# Minibinder design review: CopC domain-containing protein

The target is a bacterial CopC domain-containing protein.

Target sequence: MQFMRMTGQALSIGLILSVLSVQALGHSALKGSFPAKGSELNVRPDTISLEFNGPVRLVKFELTVGGNKISTDFLAAAEPLGSYEISVGESSIGQFEADFSIIGADGHLVRDTLSFSVK

Starting binder: SRDEELERFLKRILIPLLIILSFLRQIENRLRAQGGGGENSALIRIVIKLMEKIREIIDKIIEIVLEIDARMERRAAARAASGISAEDDEEAQ

The two are predicted to dock like this:
Amino acid sequence: MQFMRMTGQALSIGLILSVLSVQALGHSALKGSFPAKGSELNVRPDTISLEFNGPVRLVKFELTVGGNKISTDFLAAAEPLGSYEISVGESSIGQFEADFSIIGADGHLVRDTLSFSVK
Amino acid sequence: SRDEELERFLKRILIPLLIILSFLRQIENRLRAQGGGGENSALIRIVIKLMEKIREIIDKIIEIVLEIDARMERRAAARAASGISAEDDEEAQ
């Protein structure tokens, strides 16, 4: 009796840990983007488009090429929107990285990145 | 927990700051449309400086919230991994 109860408790703890691990890995609100994640373009984009699974507040967006900040028309959003278009300032070609943060409908603050290259 | 309460409080402060930032941008745009010379140029610079300060506050709040969230996740993972003994005294720090 006591060995079966101890075994049951160990299995329950292991199951809870597995569920928590899955939940911690599964939080991306980004449904799609232009440029696509990891894509390679021949022409520098004039805009970056972000599409989310639902309405979110885009509260931070920073764009770099080779570690150098690029001007954009981004302004942190007071109103939740399902998608955003952000105008890209003058830049060289190279490896682009967009580092952004959103507040989801559930109040969660989520940080994510978008990387692409331009030849 | 105190971390959860602080996170919720900071997220609540973010919304009014975002609204103020949006309003300042509208003021800047209006001043530029009226012409940027003389007194409007000085007002535009003041508005831009205010927006920069609010942006800095927003960025600091975001970093604090992300750090709190990361700490809570590490603590939860450590409790799950240890399984047998839960030491709750670490919350005081």

Every structure and binding effect here is a computed estimate, not a measurement.

## 1. Ile19Phe

When the binder swap Ile19Phe is modeled, the complex is stabilized. On helix 1, Ile19 only grazes target Ala78, whereas phenylalanine rests against Ala78 and Glu79, probably thanks to its greater reach. Binder Leu18 also gains target Ala77. The swap is carried forward.

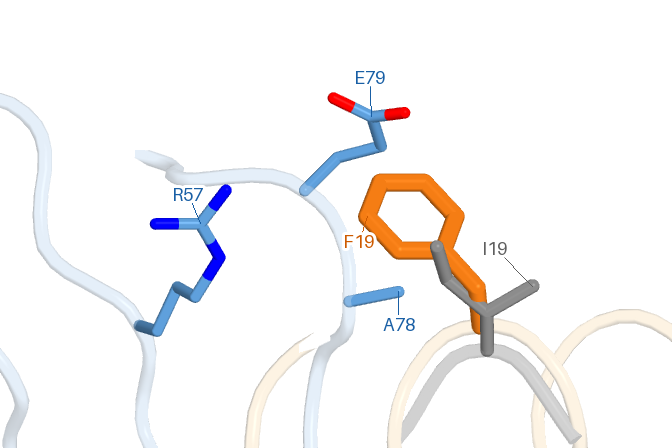
Ile19Phe, with the old side chain gray, the new one orange, and target Arg57, Ala78 and Glu79 blue. Only one of the repeated predictions is pictured each time, with dashes for its possible hydrogen bonds; only those that persist from model to model count as bonds in the text.

## 2. Ile48Leu

Where Ile48Leu is made, predicted affinity is about the same. Neither side chain at this helix 2 position steadily contacts the target, which may explain the indifference. The running best keeps Ile48.

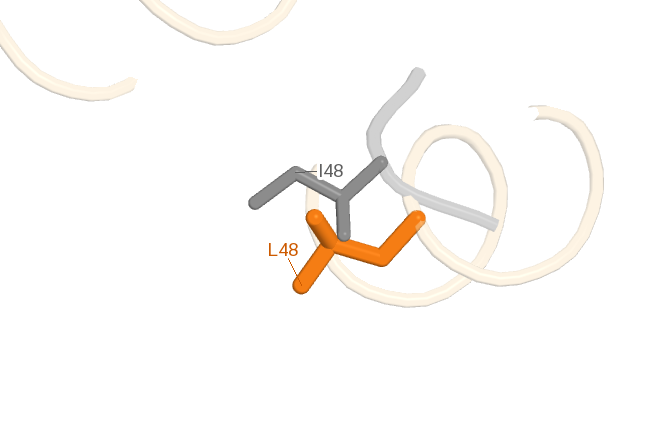
Ile48Leu, with no target residue near enough to draw.

## 3. Leu21Gln

After Leu21Gln, the binder is predicted to bind far more loosely. Glutamine keeps this helix 1 position against target Leu75 and adds a hydrogen bond to the target's Ala76 backbone, so the contacts do not explain the loss. The swap is not adopted.

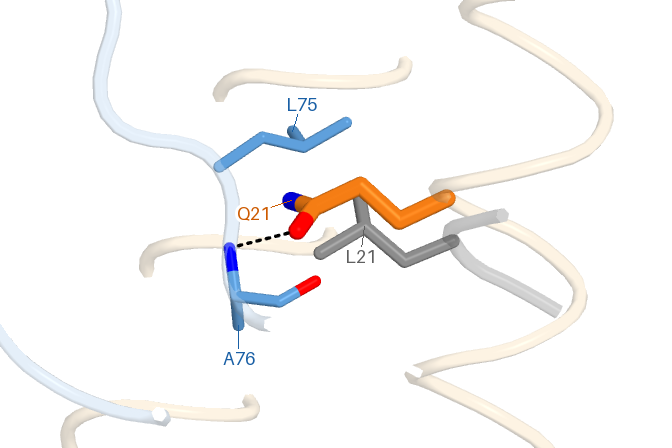
Leu21Gln beside target Leu75 and Ala76.

## 4. Ile58Tyr/Val65Ile

Predicted binding under Ile58Tyr/Val65Ile is greatly impaired. On helix 2, Tyr58 turns a faint contact with target Val59 into a backbone hydrogen bond, while position 65 nearly loses target Leu109. Despite gains elsewhere, binder Leu14 leaves target Ile103, and binder Leu18 leaves target Val59 and Ala77. Added bulk may disturb the fit, though neither swap is isolated. Both are dropped.

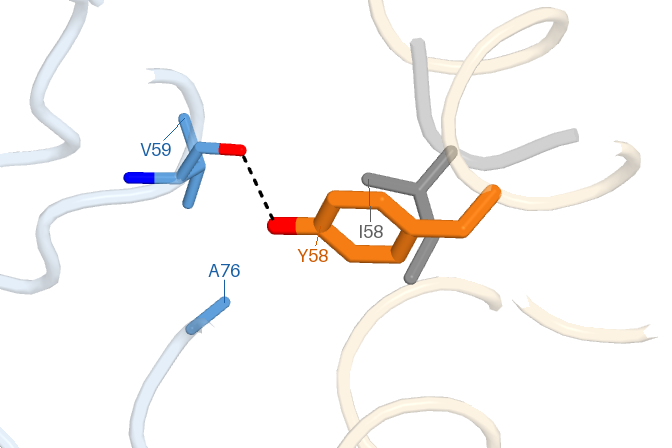
Ile58Tyr beside target Val59 and Ala76.

## 5. Ile15Asn

With Ile15Asn in place, the modeled binder appears to underperform the running best. On helix 1, packing against target Arg57 gives way to a hydrogen bond, and binder Leu14 and Leu18 lose target Ile103 and Ala77, respectively. The bond seems a poor substitute for nonpolar contact, and Ile15 stays.

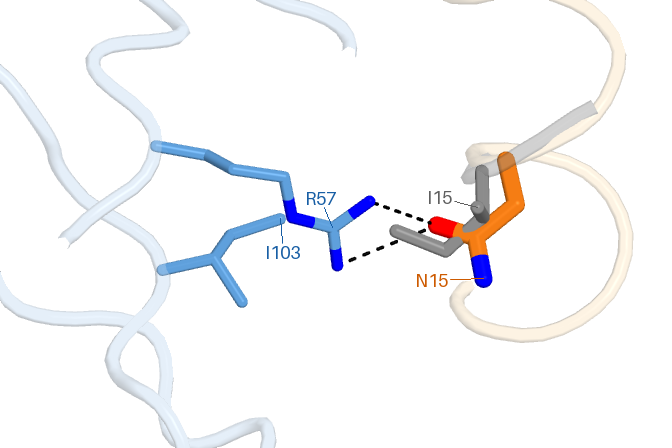
Ile15Asn beside target Arg57 and Ile103.

## 6. Leu14Ala/Leu66Met

When Leu14Ala/Leu66Met is modeled, the complex is strongly destabilized. Alanine on helix 1 no longer reaches target Ile103, while methionine on helix 2 retains target Leu109 and Arg111. The lost hydrophobic contact is a plausible cause, but the swaps' effects cannot be separated. Neither is kept.

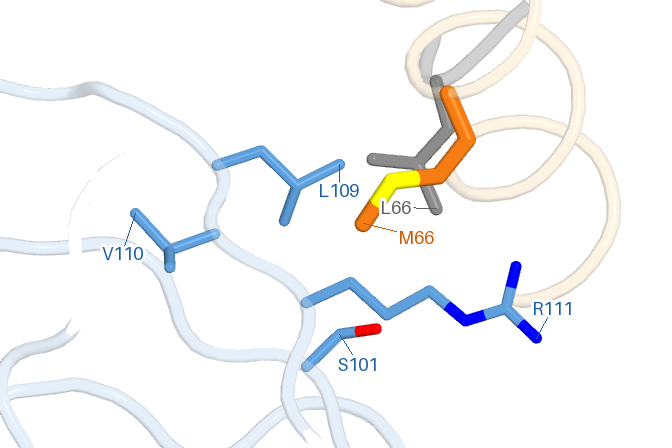
Leu66Met beside target Ser101, Leu109, Val110 and Arg111.

## 7. Ile62Asn

Where Ile62Asn is made, predicted affinity falls sharply. Ile62, on helix 2, lies against the target's strand residues Val59, Lys60 and Leu109. With asparagine, the binder cannot be placed reliably, suggesting that this largely nonpolar patch resists a small polar group. Ile62 stays.

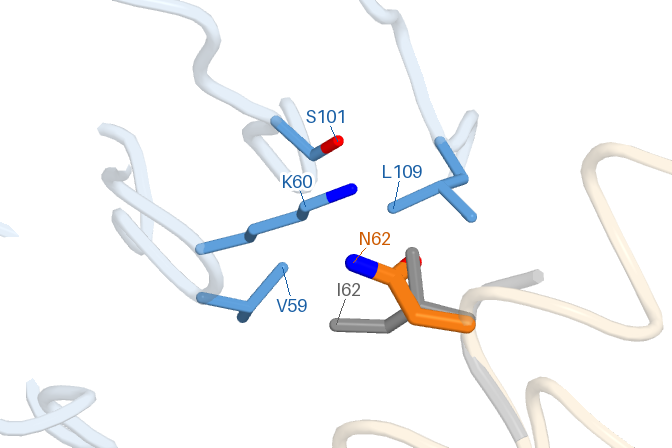
Ile62Asn with target Val59, Lys60, Ser101 and Leu109.

## 8. Arg25Met

After Arg25Met, the binder is expected to bind much more loosely. Both side chains reach from helix 1 to target Leu75, so the contacts offer no explanation. Arginine's charge or hydrogen-bonding capacity may matter near this loop. The swap is discarded.

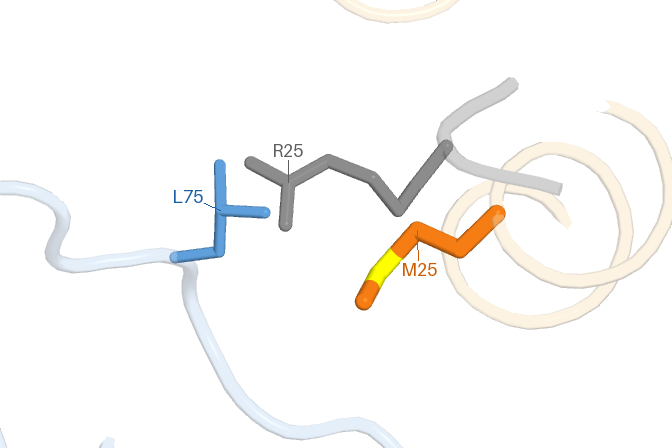
Arg25Met beside target Leu75.

## 9. Leu18Met

Computed binding under Leu18Met is severely impaired. Leu18, on helix 1, nestles among target Val59, Ala76, Ala77 and Ala78; methionine loses Ala78. Binder Leu14, Phe19 and Leu21 also shed contacts, although binder Arg55 gains a hydrogen bond to the target's Val59 backbone. Leucine's branched shape probably seats the helix better, and it is retained.

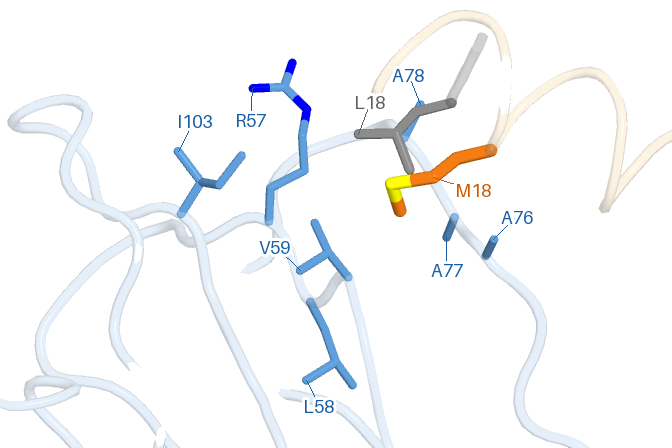
Leu18Met among target Val59, Ala76, Ala77 and Ala78.

## 10. Asp69Gln

With Asp69Gln in place, the binder is predicted to outbind the running best. Asp69, on helix 2, merely brushes target Leu109. Glutamine lies against target His108 and Leu109 and hydrogen-bonds to the latter's backbone. A longer, neutral side chain that can both donate and accept hydrogen bonds seems to suit this strand. The swap is carried forward.

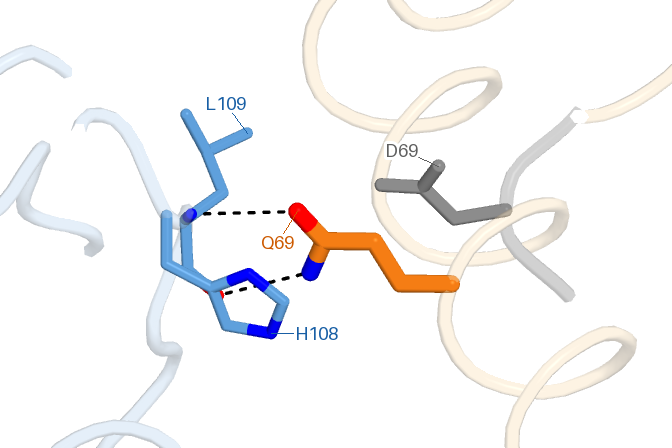
Asp69Gln beside target His108 and Leu109.

## 11. Met51Ile/Ile62Tyr

When Met51Ile/Ile62Tyr is modeled, the complex is greatly destabilized, and no dependable arrangement emerges. Beforehand, Met51 on helix 2 only skims target Leu75, while Ile62 sits against target Val59 and Leu109. Tyrosine may be too large there, though Met51Ile could contribute. Both are dropped.

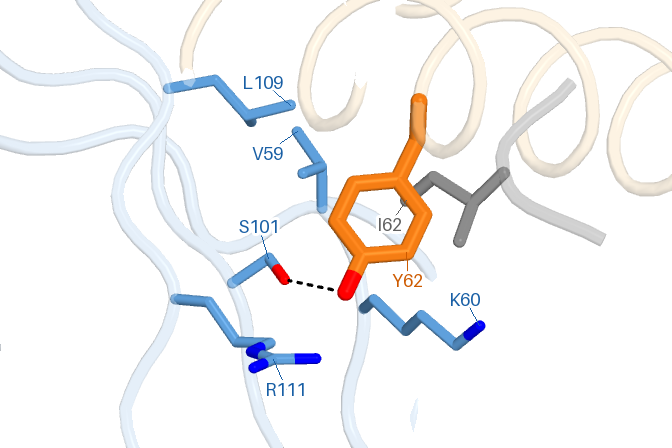
Ile62Tyr with target Val59, Lys60, Ser101, Leu109 and Arg111.

## 12. Leu21Gln/Arg55Gln

Where Leu21Gln/Arg55Gln is made, predicted affinity climbs. Position 21 stays against target Leu75, and on helix 2, Gln55 hydrogen-bonds to the target's Val59 backbone where Arg55 has no lasting contact. Binder Arg25 gains a hydrogen bond to the target's Asp73 backbone, while binder Asp59 and Ile62 gain target Lys60 and Ser101, respectively.

Leu21Gln alone fares badly in trial 3, so its effect appears to depend on context, which now includes Gln55 and Gln69. Both swaps are carried forward.

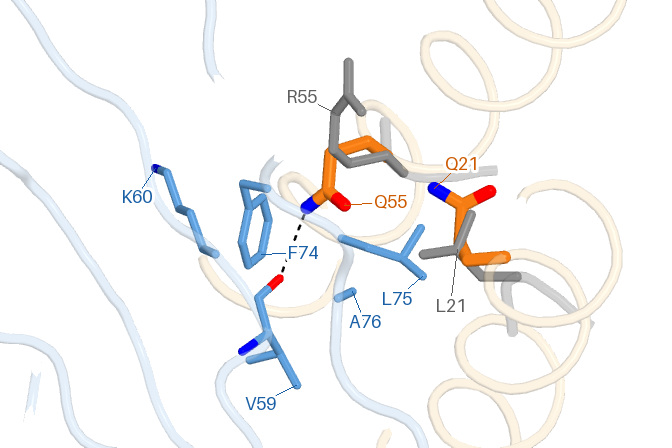
Leu21Gln/Arg55Gln with target Val59, Lys60, Phe74, Leu75 and Ala76.

## 13. Asp59Glu

After Asp59Glu, the modeled binder likely binds more loosely. Either acid on helix 2 touches target Lys60, but the binder shifts. New contacts form, while those of binder Ile15 and Gln21 disappear, as does the bond from binder Arg25 to target Asp73. The extra length may nudge the helices out of position. Asp59 stays.

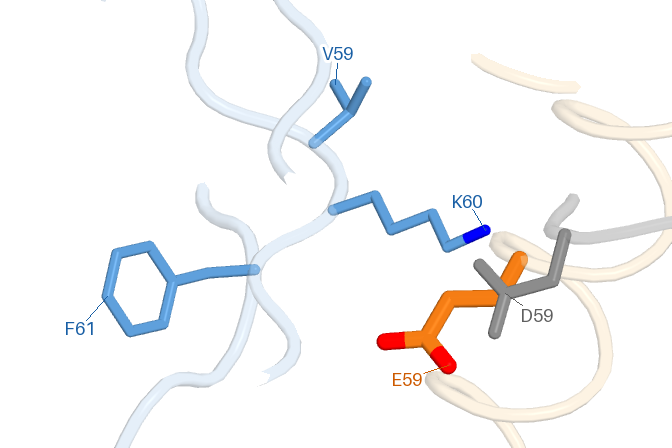
Asp59Glu beside target Val59, Lys60 and Phe61.

## 14. Gln21His/Arg25His

Predicted binding under Gln21His/Arg25His is impaired. Both histidines keep contact with target Leu75, but the hydrogen bond to target Asp73 goes, and binder Leu18 loses target Ala76 and Ala77. The stiffer rings may follow this loop less well, though neither swap is tested alone. Neither is kept.

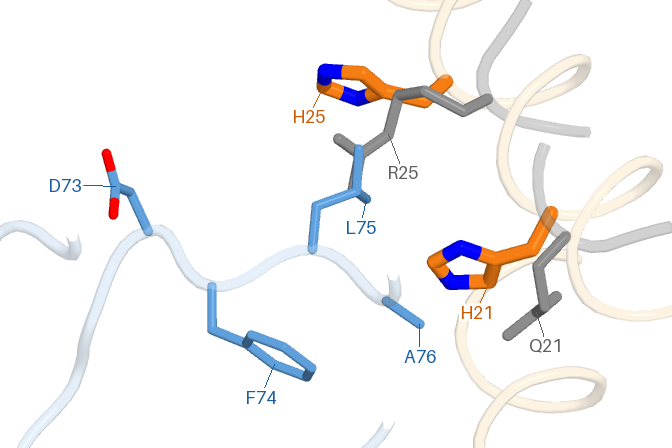
Gln21His/Arg25His beside target Asp73, Phe74, Leu75 and Ala76.

## 15. Glu52Gln/Ile62Val

With Glu52Gln/Ile62Val in place, the modeled binder appears to roughly match the running best. Position 52, on helix 2, goes from no stable contact to grazing target Leu75. Valine keeps target Val59 and Leu109 and trades Ser101 for Lys60, with mixed gains and losses elsewhere. A smaller branched hydrophobe seems tolerable in this pairing. The running best is unchanged.

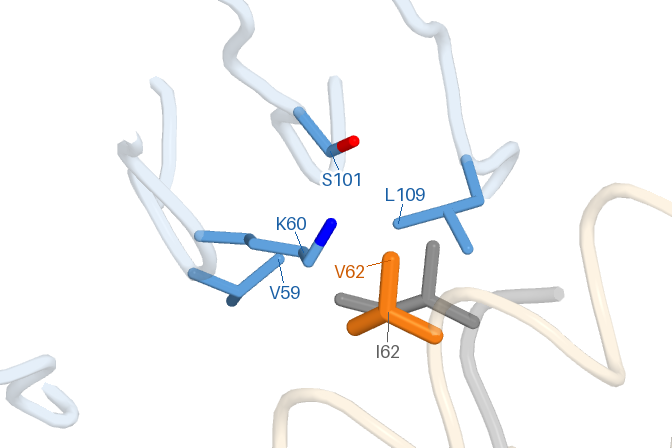
Ile62Val beside target Val59, Lys60, Ser101 and Leu109.

## 16. Leu18Ile/Gln55Leu

When Leu18Ile/Gln55Leu is modeled, the complex is heavily destabilized, and the binder's placement becomes uncertain. Leucine cannot make Gln55's side-chain hydrogen bond to target Val59, and isoleucine's different branching may fit poorly against target Ala76 to Ala78. Either or both could be responsible, and both are discarded.

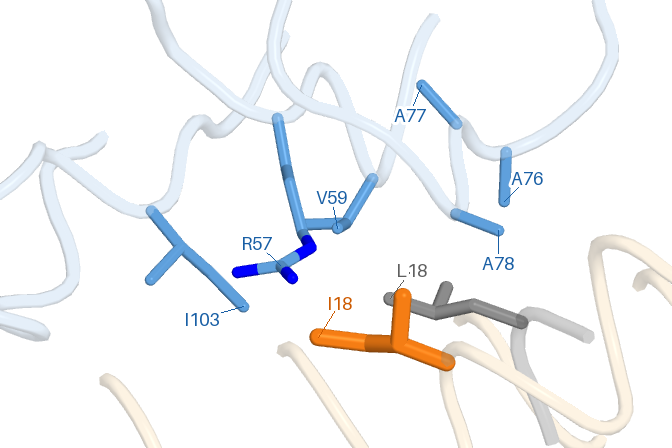
Leu18Ile, overlaid on the earlier design's pose, with target Val59, Ala76, Ala77 and Ala78.

## 17. Lys11Phe

Where Lys11Phe is made, predicted affinity drops steeply. Lys11, on helix 1, hydrogen-bonds to the target's Gly107 backbone; phenylalanine instead leans on target Ile103. Binder Met51 and Gln55 gain contacts, while binder Ile62 loses target Ser101. The gains apparently cannot make up for lysine's polar anchor, and Lys11 stays.

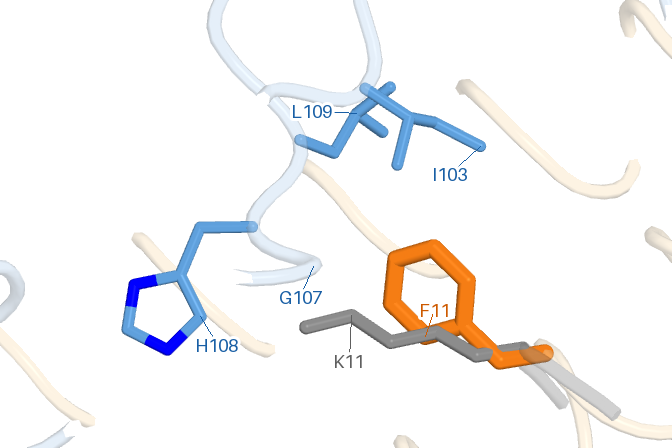
Lys11Phe beside target Ile103, Gly107, His108 and Leu109.

## What this target wants

The overall best design carries Ile19Phe/Leu21Gln/Arg55Gln/Asp69Gln. It is predicted to bind far better than the start, with a confidently modeled interface.

Final binder: SRDEELERFLKRILIPLLFIQSFLRQIENRLRAQGGGGENSALIRIVIKLMEKIQEIIDKIIEIVLEIQARMERRAAARAASGISAEDDEEAQ

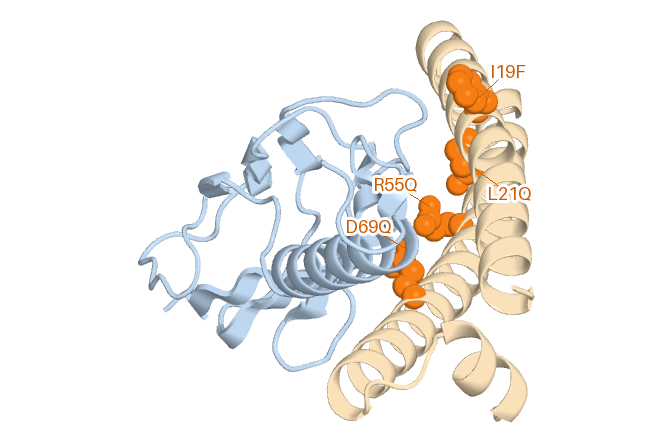
The whole final complex, with the target pale blue, the binder pale orange and side chains changed from the start as orange spheres.

The predictions favor a closely fitted hydrophobic center: binder Leu14 against target Ile103, Ile15 against target Arg57, Leu18 between target Val59 and the alanine-rich loop, and an aromatic Phe19 against target Ala78. On helix 2, they favor isoleucine or valine at position 62, with Val65 and Leu66 helping to cover target Leu109.

Around that center, they favor long polar side chains that reach the target's backbone: binder Lys11, Arg25, Gln55 and Gln69 bond to target Gly107, Asp73, Val59 and Leu109, respectively. Binder Gln21 is supported only alongside Gln55 and Gln69, and aspartate is preferred to glutamate at binder position 59.

On the binder, the predictions argue against asparagine at 15 or 62, reshaping Leu18, and nonpolar replacements for Lys11 or Arg25. Tyrosine at 58 or 62 also looks best avoided, though that evidence comes only from paired swaps.